A binder for this site on a DUF1064 domain-containing protein, from a marine sediment metagenome, had to cover nonpolar helical side chains while also satisfying a strand's backbone and nearby charged residues. All structures here were modeled, so every effect on binding is a prediction.

Target sequence: MQDRTIHYQWRNKPEEIVIGGQKNKFKSQVEKRWALYLESLLKLGAIQSWEYEPKKFEFGERWRVRKQYTPDFFIREDGEEFYQEIKTSMRQVDVLRFRCLRADYPDVRIVLVIFGPEHTRKANQNRLRSNARKYVERIVFANPLLKQFGI

Starting minibinder: MTAEEIIRELQEILEENDPAGDGAMKALLEEVAKFDNAEEILAKAVAGESGEAVYSMVRVVFDDFPDDISLQRAQAKAVTRKYTWRPEDDQ

Predicted structure:
């Protein structure tokens, strides 16, 4: 039996695209692909809403990172509200940013979305992903997931 | 139905591995979709916290009823769960 939920090809263009009646200027092709996935979930009623970059967080002076952080997406799903941050490659500053967010905004939920192989041989990426688990609600591996949606 | 009753009935259907039970499974999945914690209920029903087990359960029923919107929604959530690490996966 064919998986009939998704078989949809996205042609990547780094320009303004209307998805679900919204005009958004996505900063990358992976953000556009993720927005298409979110729109598919919205159409199915699996999520209730999504927004692109709706909130900038400001961190306290005690941190040695950039004071401002805007997560990529905000989602409402079945009574849960959370942000999503997309990463293709993890850096130590990304983990620190999640730690800062959890410390300064303990009620904010953030989900890490990885556009990279679910299983990697790169030790630094495995270490950084493992460290991020301490501060994020969950980690979504976008590449195999989007393949199931034909995106 | 209560979440506990749904979990028990899903477990019974899965233990029997009976294809004729797909209609009952469909009805139970439609009930689960009404809960705010649907993914937790499904994980408990498969006696594990593996996204793979949740995905396998929903996919079997979806393959027989591909046009049902509630099942499409459940499959979309199950596929997402399959490719999601959660803290409970480490227990």
């Amino acid at each position: 039996m064919q998986d009939r939920t998704i078989h949809y090809q996205w042609r990547n263009k780094p320009e303004e695209i209307v998805i679900g009646g919204q005009k958004n200027k996505f900063k990358s092709q992976v953000e556009k692909r993720w927005a298409l996935y979110l729109e598919s979930l919205l159409k199915l009623g699996a999520i209730q809403s999504w927004e692109y970059e709706p909130k900038k967080f400001e961190f306290g002076e005690r941190w040695r990172v950039r004071k401002q952080y805007t997560p990529d997406f905000f989602i409402r799903e079945d009574g849960e509200e959370f942000y999503q941050e997309i990463k293709t490659s993890m850096r130590q500053v990304d983990v620190l940013r999640f730690r800062c967010l959890r410390a300064d905004y303990p009620d904010v939920r953030i989900v890490l979305v990885i556009f990279g192989p679910e299983h990697t041989r790169k030790a630094n990426q495995n270490r950084l992903r493992s460290n991020a688990r301490k501060y994020v609600e969950r980690i979504v591996f976008a590449n195999p997931l989007l393949k199931q949606f034909g995106i | 139905m209560t979440a506990e009753e749904i979990i028990r009935e899903l477990q019974e259907i899965l233990e029997e591995n009976d294809p004729a039970g797909d209609g009952a499974m469909k009805a139970l999945l439609e009930e689960v979709a009404k809960f705010d914690n649907a993914e937790e209920i499904l994980a408990k029903a498969v006696a594990g916290e593996s996204g793979e087990a949740v995905y396998s359960m929903v996919r079997v029923v979806f393959d027989d009823f591909p046009d049902d919107i509630s099942l499409q929604r459940a499959q979309a959530k199950a596929v997402t769960r399959k490719y999601t690490w959660r803290p409970e996966d480490d227990q």

The binder's fifth helix lay across target L44, A46, L145 and F149. Beyond it, binder Y83 and W85 formed backbone hydrogen bonds with target F141 and I139, and binder D90 made a salt bridge with target R133. Each trial mutated the template, the best binder so far, initially the starting design.

Trial 1 combined Q75D and A76V. Binder Q75 had no persistent contact, while A76 rested on target F149. Predicted binding was much weaker. In a different pose, V76 touched target L41 and F149, and D75 grazed F149. A carboxylate beside that ring may have been unfavorable, but the two effects could not be separated.

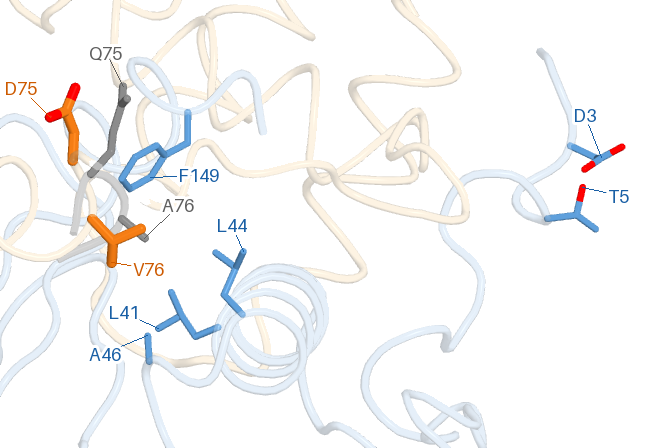
A76V and Q75D near target L41, L44 and F149, with old side chains gray, new ones orange and target residues blue. Here and below, any dashes link polar atoms that lie close in one sampled model; the text goes by what most predictions agree on, which may be fewer bonds.

Trial 2 paired D67E, at a loop position without lasting contacts, with R73F. Binder R73 had hydrogen-bonded to the backbone of target L44 and lain against G45 and A46. Predicted affinity fell sharply, and no reliable binding geometry emerged. Phenylalanine has no side-chain donor, a plausible cause.

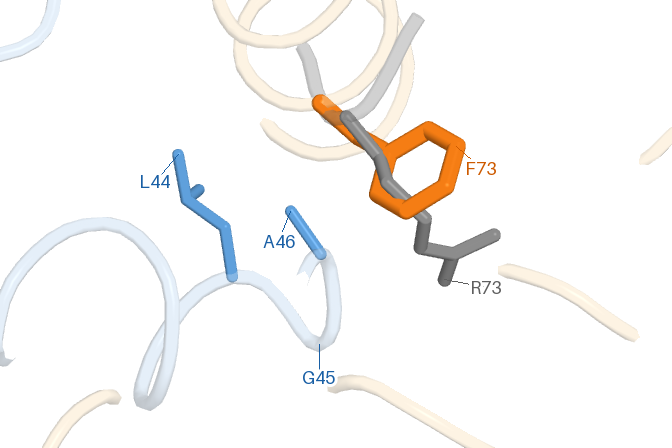
R73F beside target L44, G45 and A46.

In trial 3, V79T altered a valine touching target Q148 and F149, and Y83F altered the tyrosine resting on target P144 and L145. The pair was predicted to destabilize the complex severely, leaving its arrangement uncertain. Threonine's hydroxyl may have suited the surface of F149 poorly, although neither mutation was isolated.

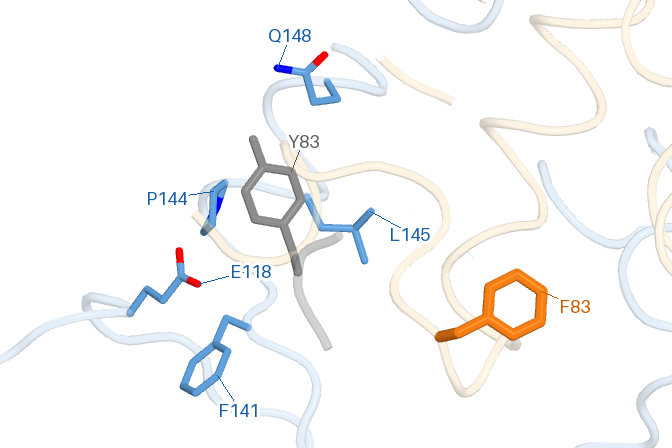
Y83F overlaid on the template pose near target F141, P144 and L145.

Trial 4 introduced D63I, where the aspartate grazed target Q2, and T84M, where the threonine met target R138 and V140. Predicted binding was far weaker, with no dependable pose. Methionine is longer than threonine and unbranched, and perhaps fitted badly against the target strand.

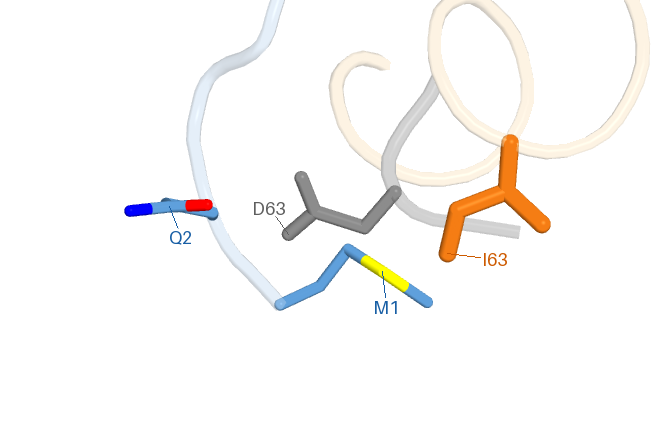
D63I overlaid on the template pose near target M1 and Q2.

The mutations of trial 5, E39Q and P66A, affected residues that made no sustained target contact. Predicted affinity was essentially unchanged, and the template was retained. The pose shifted, but neither new residue engaged the target, consistent with tolerant positions outside the interface.

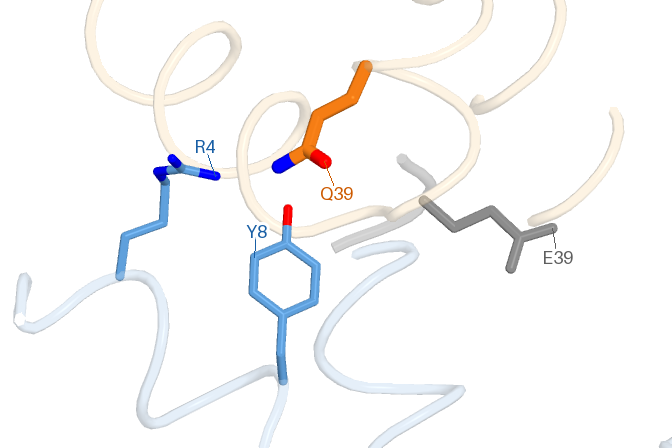
E39Q, with the old binder overlaid on the new pose, and target R4 and Y8.

Trial 6 joined R73F, replacing the donor to the target L44 backbone, with A76W, enlarging the residue on target F149. Predicted affinity was much lower. W76 hydrogen-bonded to target Y37 and touched L41, L44, A46 and F149, while F73 lay on L44 and A46 without arginine's hydrogen bond. As the pose moved, binder K77 lost target A46 and its salt bridge to D78, and binder T80 lost its bond to target Y37. The rings apparently gained packing at the expense of polar anchors.

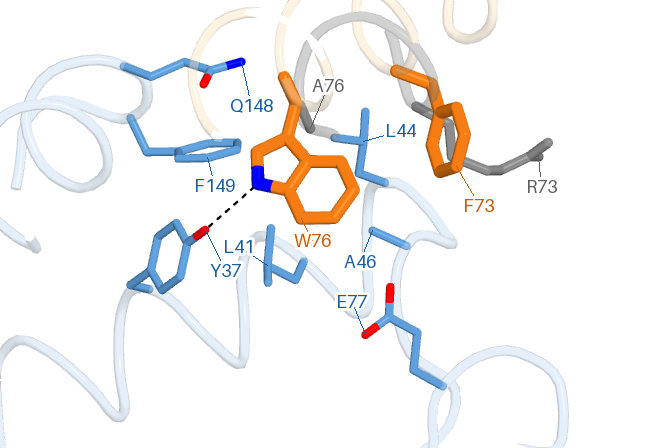
A76W and R73F among target Y37, L41, L44, A46 and F149.

Trial 7 tested Q72T and W85T. Binder Q72 only brushed target L44, whereas W85 lay against target R133, R138 and I139. A large destabilization of the complex was predicted, and the binder could not be placed reliably. Loss of the indole was the likelier cause, since threonine offers far less surface to arginine side chains.

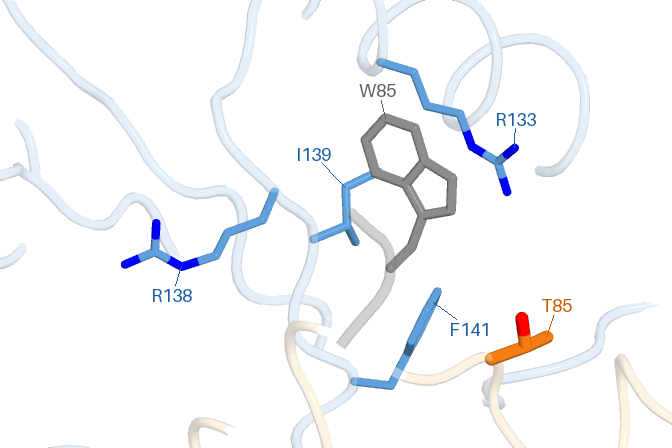
W85T overlaid on the template pose near target R133, R138 and I139.

Trial 8 combined Q72I, at the same light contact with target L44, with K77V, replacing the lysine that touched target A46 and paired with D78. Predicted binding weakened greatly. In a shifted pose, I72 settled against L44, but V77 scarcely reached A46. The added nonpolar contact probably could not repay the lost salt bridge.

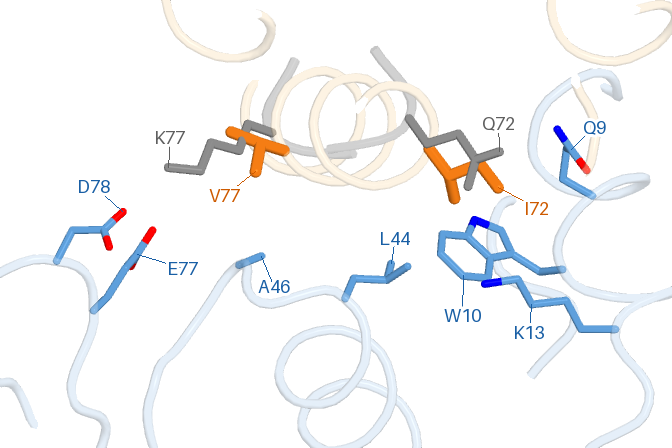
Q72I and K77V near target L44, A46 and D78.

In trial 9, P66Q changed a proline without steady contacts, and T84V changed the threonine on target R138 and V140. Predicted affinity was lower, though less drastically. The pose shifted, V84 kept both partners, Q66 found none, and binder Y83 gained contact with target Q148. These contacts did not explain the decline.

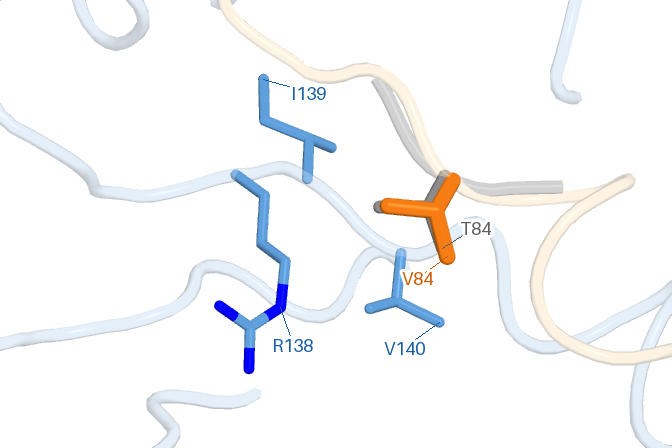
T84V beside target R138, I139 and V140.

Trial 10 made A76M, at the contact with target F149, and K77N, at the contacts with target A46 and D78. The mutations were predicted to destabilize the complex strongly. With the binder displaced, M76 reached target S40, L41, L44 and F149, while N77 barely met A46. As in trials 6 and 8, added packing coincided with loss of the salt bridge, suggesting that the charge pair mattered.

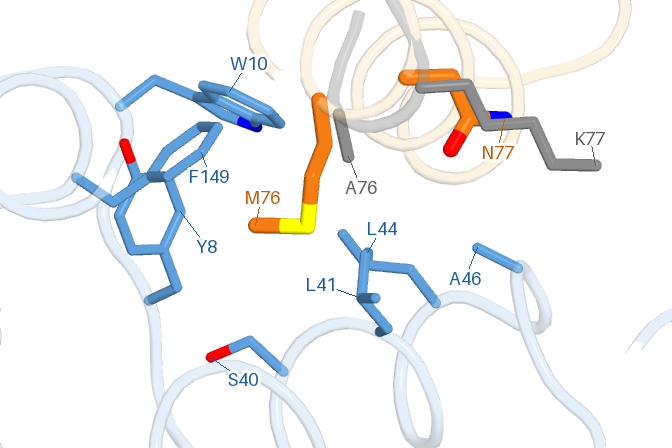
A76M and K77N near target S40, L41, L44, A46 and F149.

Trial 11 paired G21L, at a position lacking stable contacts, with D63E, at the faint contact with target Q2. Predicted binding stayed about level, so neither was kept. Both new residues remained unengaged, although a shift brought binder Y83 against target Q148. The contact with Q2 appeared dispensable.

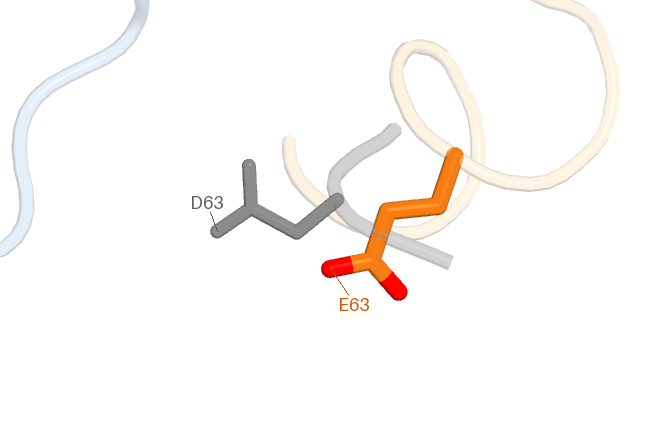
D63E, with the old binder overlaid on the new pose and no target residue close enough to draw.

Trial 12 combined Y55R with A76V. Binder Y55 had skimmed target Q148, and A76 had touched target F149. Predicted affinity was much higher, and this variant became the template. R55 lay against Q148 and formed a hydrogen bond to it involving backbone, while V76 contacted target Y37, L41, L44 and F149. The adjusted pose also brought binder V54 onto Q148 and binder V58 onto F149, and let binder Y83 hydrogen-bond to Q148. Valine seemed to fill the nonpolar hollow without disrupting the polar anchors. Its different result in trial 1 implied that the accompanying mutation mattered, so it could not take sole credit.

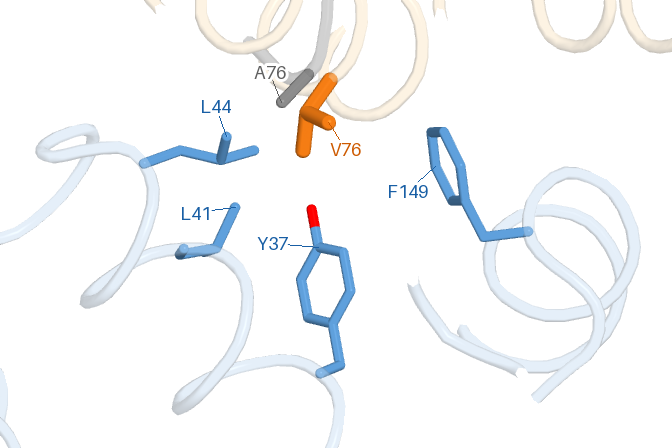
A76V among target Y37, L41, L44 and F149.

Trial 13 added G48N and Y83F to this template. Binder G48 had no regular partner, while Y83 touched target P144, L145 and Q148 and hydrogen-bonded to Q148 and the F141 backbone. Predicted binding was far weaker, and the pose was unresolved. Either the missing hydroxyl or the loss of a flexible loop glycine could have been responsible.

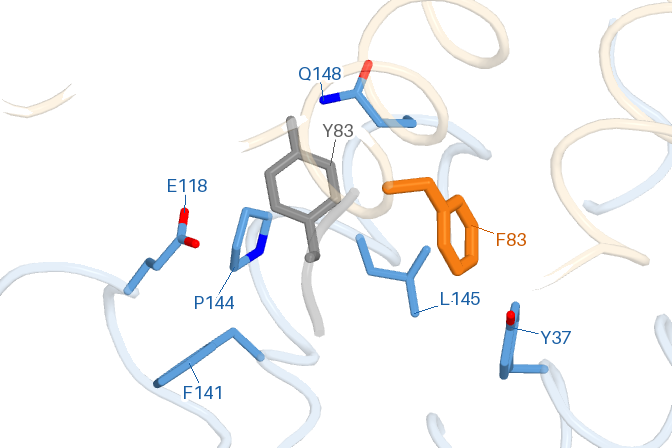
Y83F overlaid on the template pose near target F141, P144, L145 and Q148.

Trial 14 coupled Y83F, at those same contacts, with S50P, in a loop without steady target contact. Predicted affinity again dropped steeply, with no trustworthy placement. Proline may have distorted the approach to the binder's fourth helix, but the shared Y83F remained a possible cause.

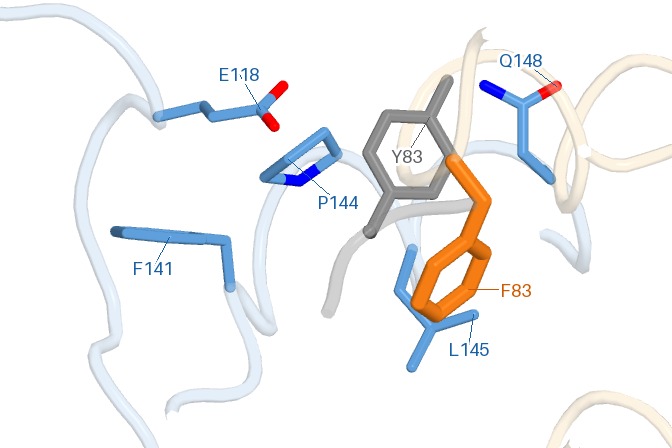
Y83F overlaid on the template pose beside target P144, L145 and Q148.

Trial 15 introduced V79G, removing a side chain that touched target L145, Q148 and F149, and Y83W, enlarging the ring on target P144, L145 and Q148. The complex was predicted to be greatly destabilized, and no credible pose was found. Glycine sacrifices packing and helix stability, and the indole may have been too bulky.

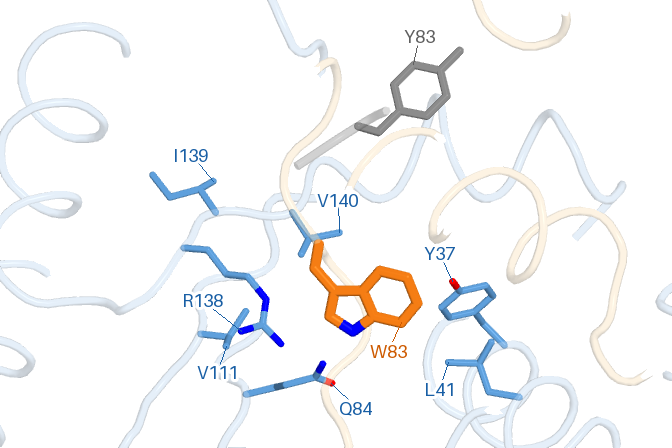
Y83W overlaid on the template pose, with target Y37, L41, I139 and V140.

In trial 16, G51L replaced a glycine that grazed target Q148, and R73L replaced the arginine bonded to the target L44 backbone and lying along L44, G45 and A46. Predicted binding was much weaker, and the geometry uncertain. Every nonpolar replacement of R73 had fared poorly, suggesting a need for its donor, although leucine at 51 might also have crowded Q148.

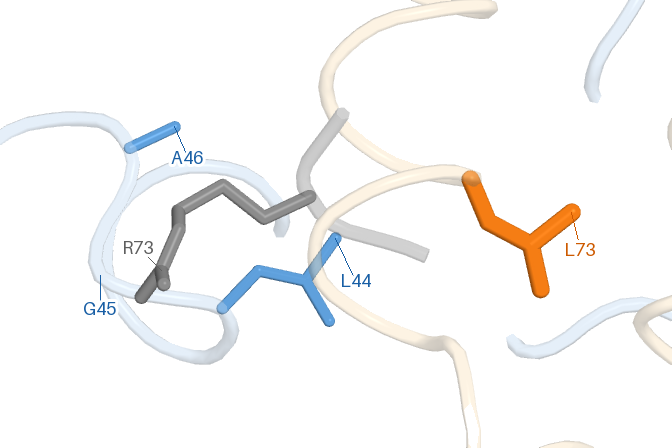
R73L overlaid on the template pose near target L44, G45 and A46.

Trial 17 tested I69Y, where isoleucine rested on target L44, and P87R, where proline brushed target R133 and E137. Predicted affinity hardly moved, and the template stood. Y69 disengaged, while R87 hydrogen-bonded to the backbone of target V136 and E137 but approached the like charge of target R102. Binder E88 gained contact with target R133 as binder D90 lost its salt bridge there. Gains and losses seemingly canceled.

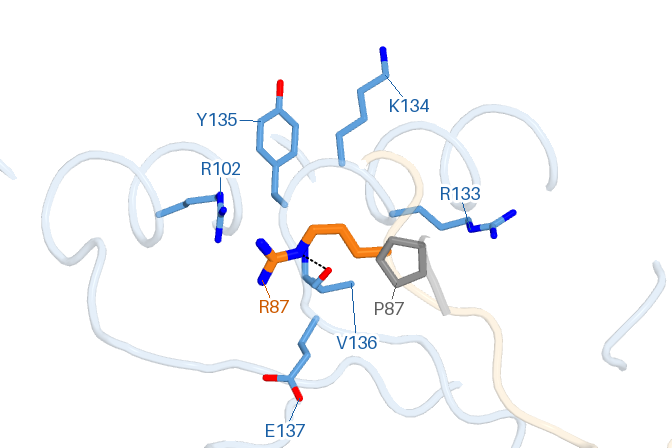
P87R near target R102, R133, V136 and E137.

Trial 18 paired D64E, at a position with no lasting contact, with Y83F, removing the hydroxyl from the ring on target P144, L145 and Q148. The pair was predicted to stabilize the complex, and both mutations were kept. F83 retained that packing and the backbone bond to target F141 but lost the hydrogen bond to Q148. E64 stayed unengaged, and binder V54 and V76 lost contact with target Q148 and L41, respectively. The contacts offered no clear reason for the gain, though glutamate may have favored the binder's helix. The hydroxyl was evidently dispensable here, casting suspicion on V79T, G48N and S50P in the earlier Y83F trials.

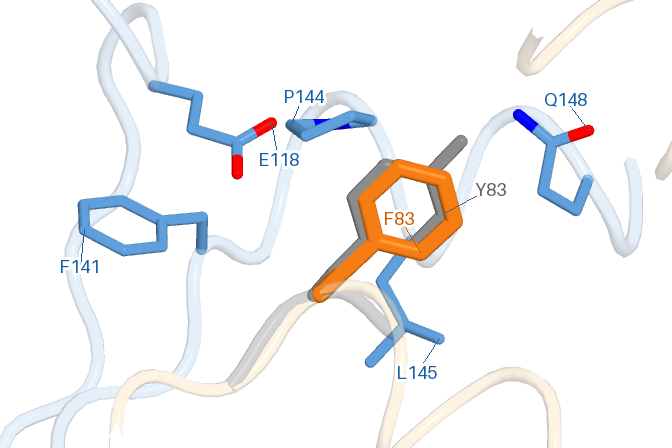
Y83F beside target F141, P144, L145 and Q148.

This variant was the best overall. It carried Y55R, D64E, A76V and Y83F, had a confidently modeled interface, and was predicted to bind far more strongly than the starting design.

Final minibinder: MTAEEIIRELQEILEENDPAGDGAMKALLEEVAKFDNAEEILAKAVAGESGEAVRSMVRVVFDEFPDDISLQRAQVKAVTRKFTWRPEDDQ

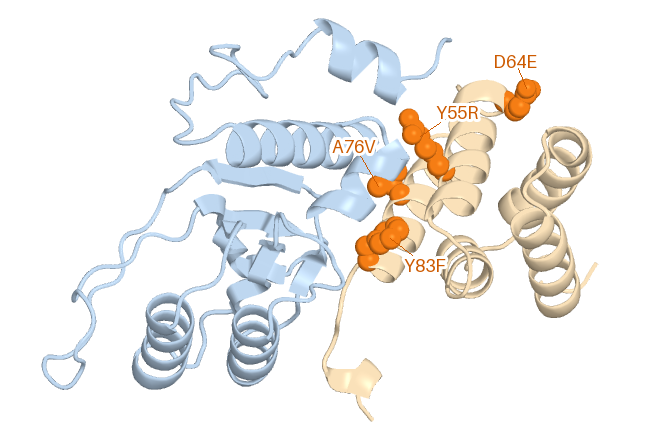
The final complex, with the target pale blue, the binder pale orange and the mutated side chains as orange spheres.

The predictions favored compact nonpolar side chains on target L44 and F149, supplied by binder V76 and V79 with support from V58, F62 and I69. They also favored a phenyl ring at binder 83 over target P144 and L145, and tryptophan at 85 against target R133 and R138, with both backbones bonded to the target strand. The preferred polar anchors were binder R55 at target Q148, R73 at the L44 backbone, K77 at D78 and T80 at Y37, with threonine retained at 84. Although mutations were only tested in pairs, the models argued against bulky residues at binder 76, nonpolar residues at 73, uncharged residues at 77, polar or missing side chains at 79, a small residue at 85, and changes to the loop at 48 and 50. Above all, they disfavored extra packing gained at the cost of the surrounding polar anchors.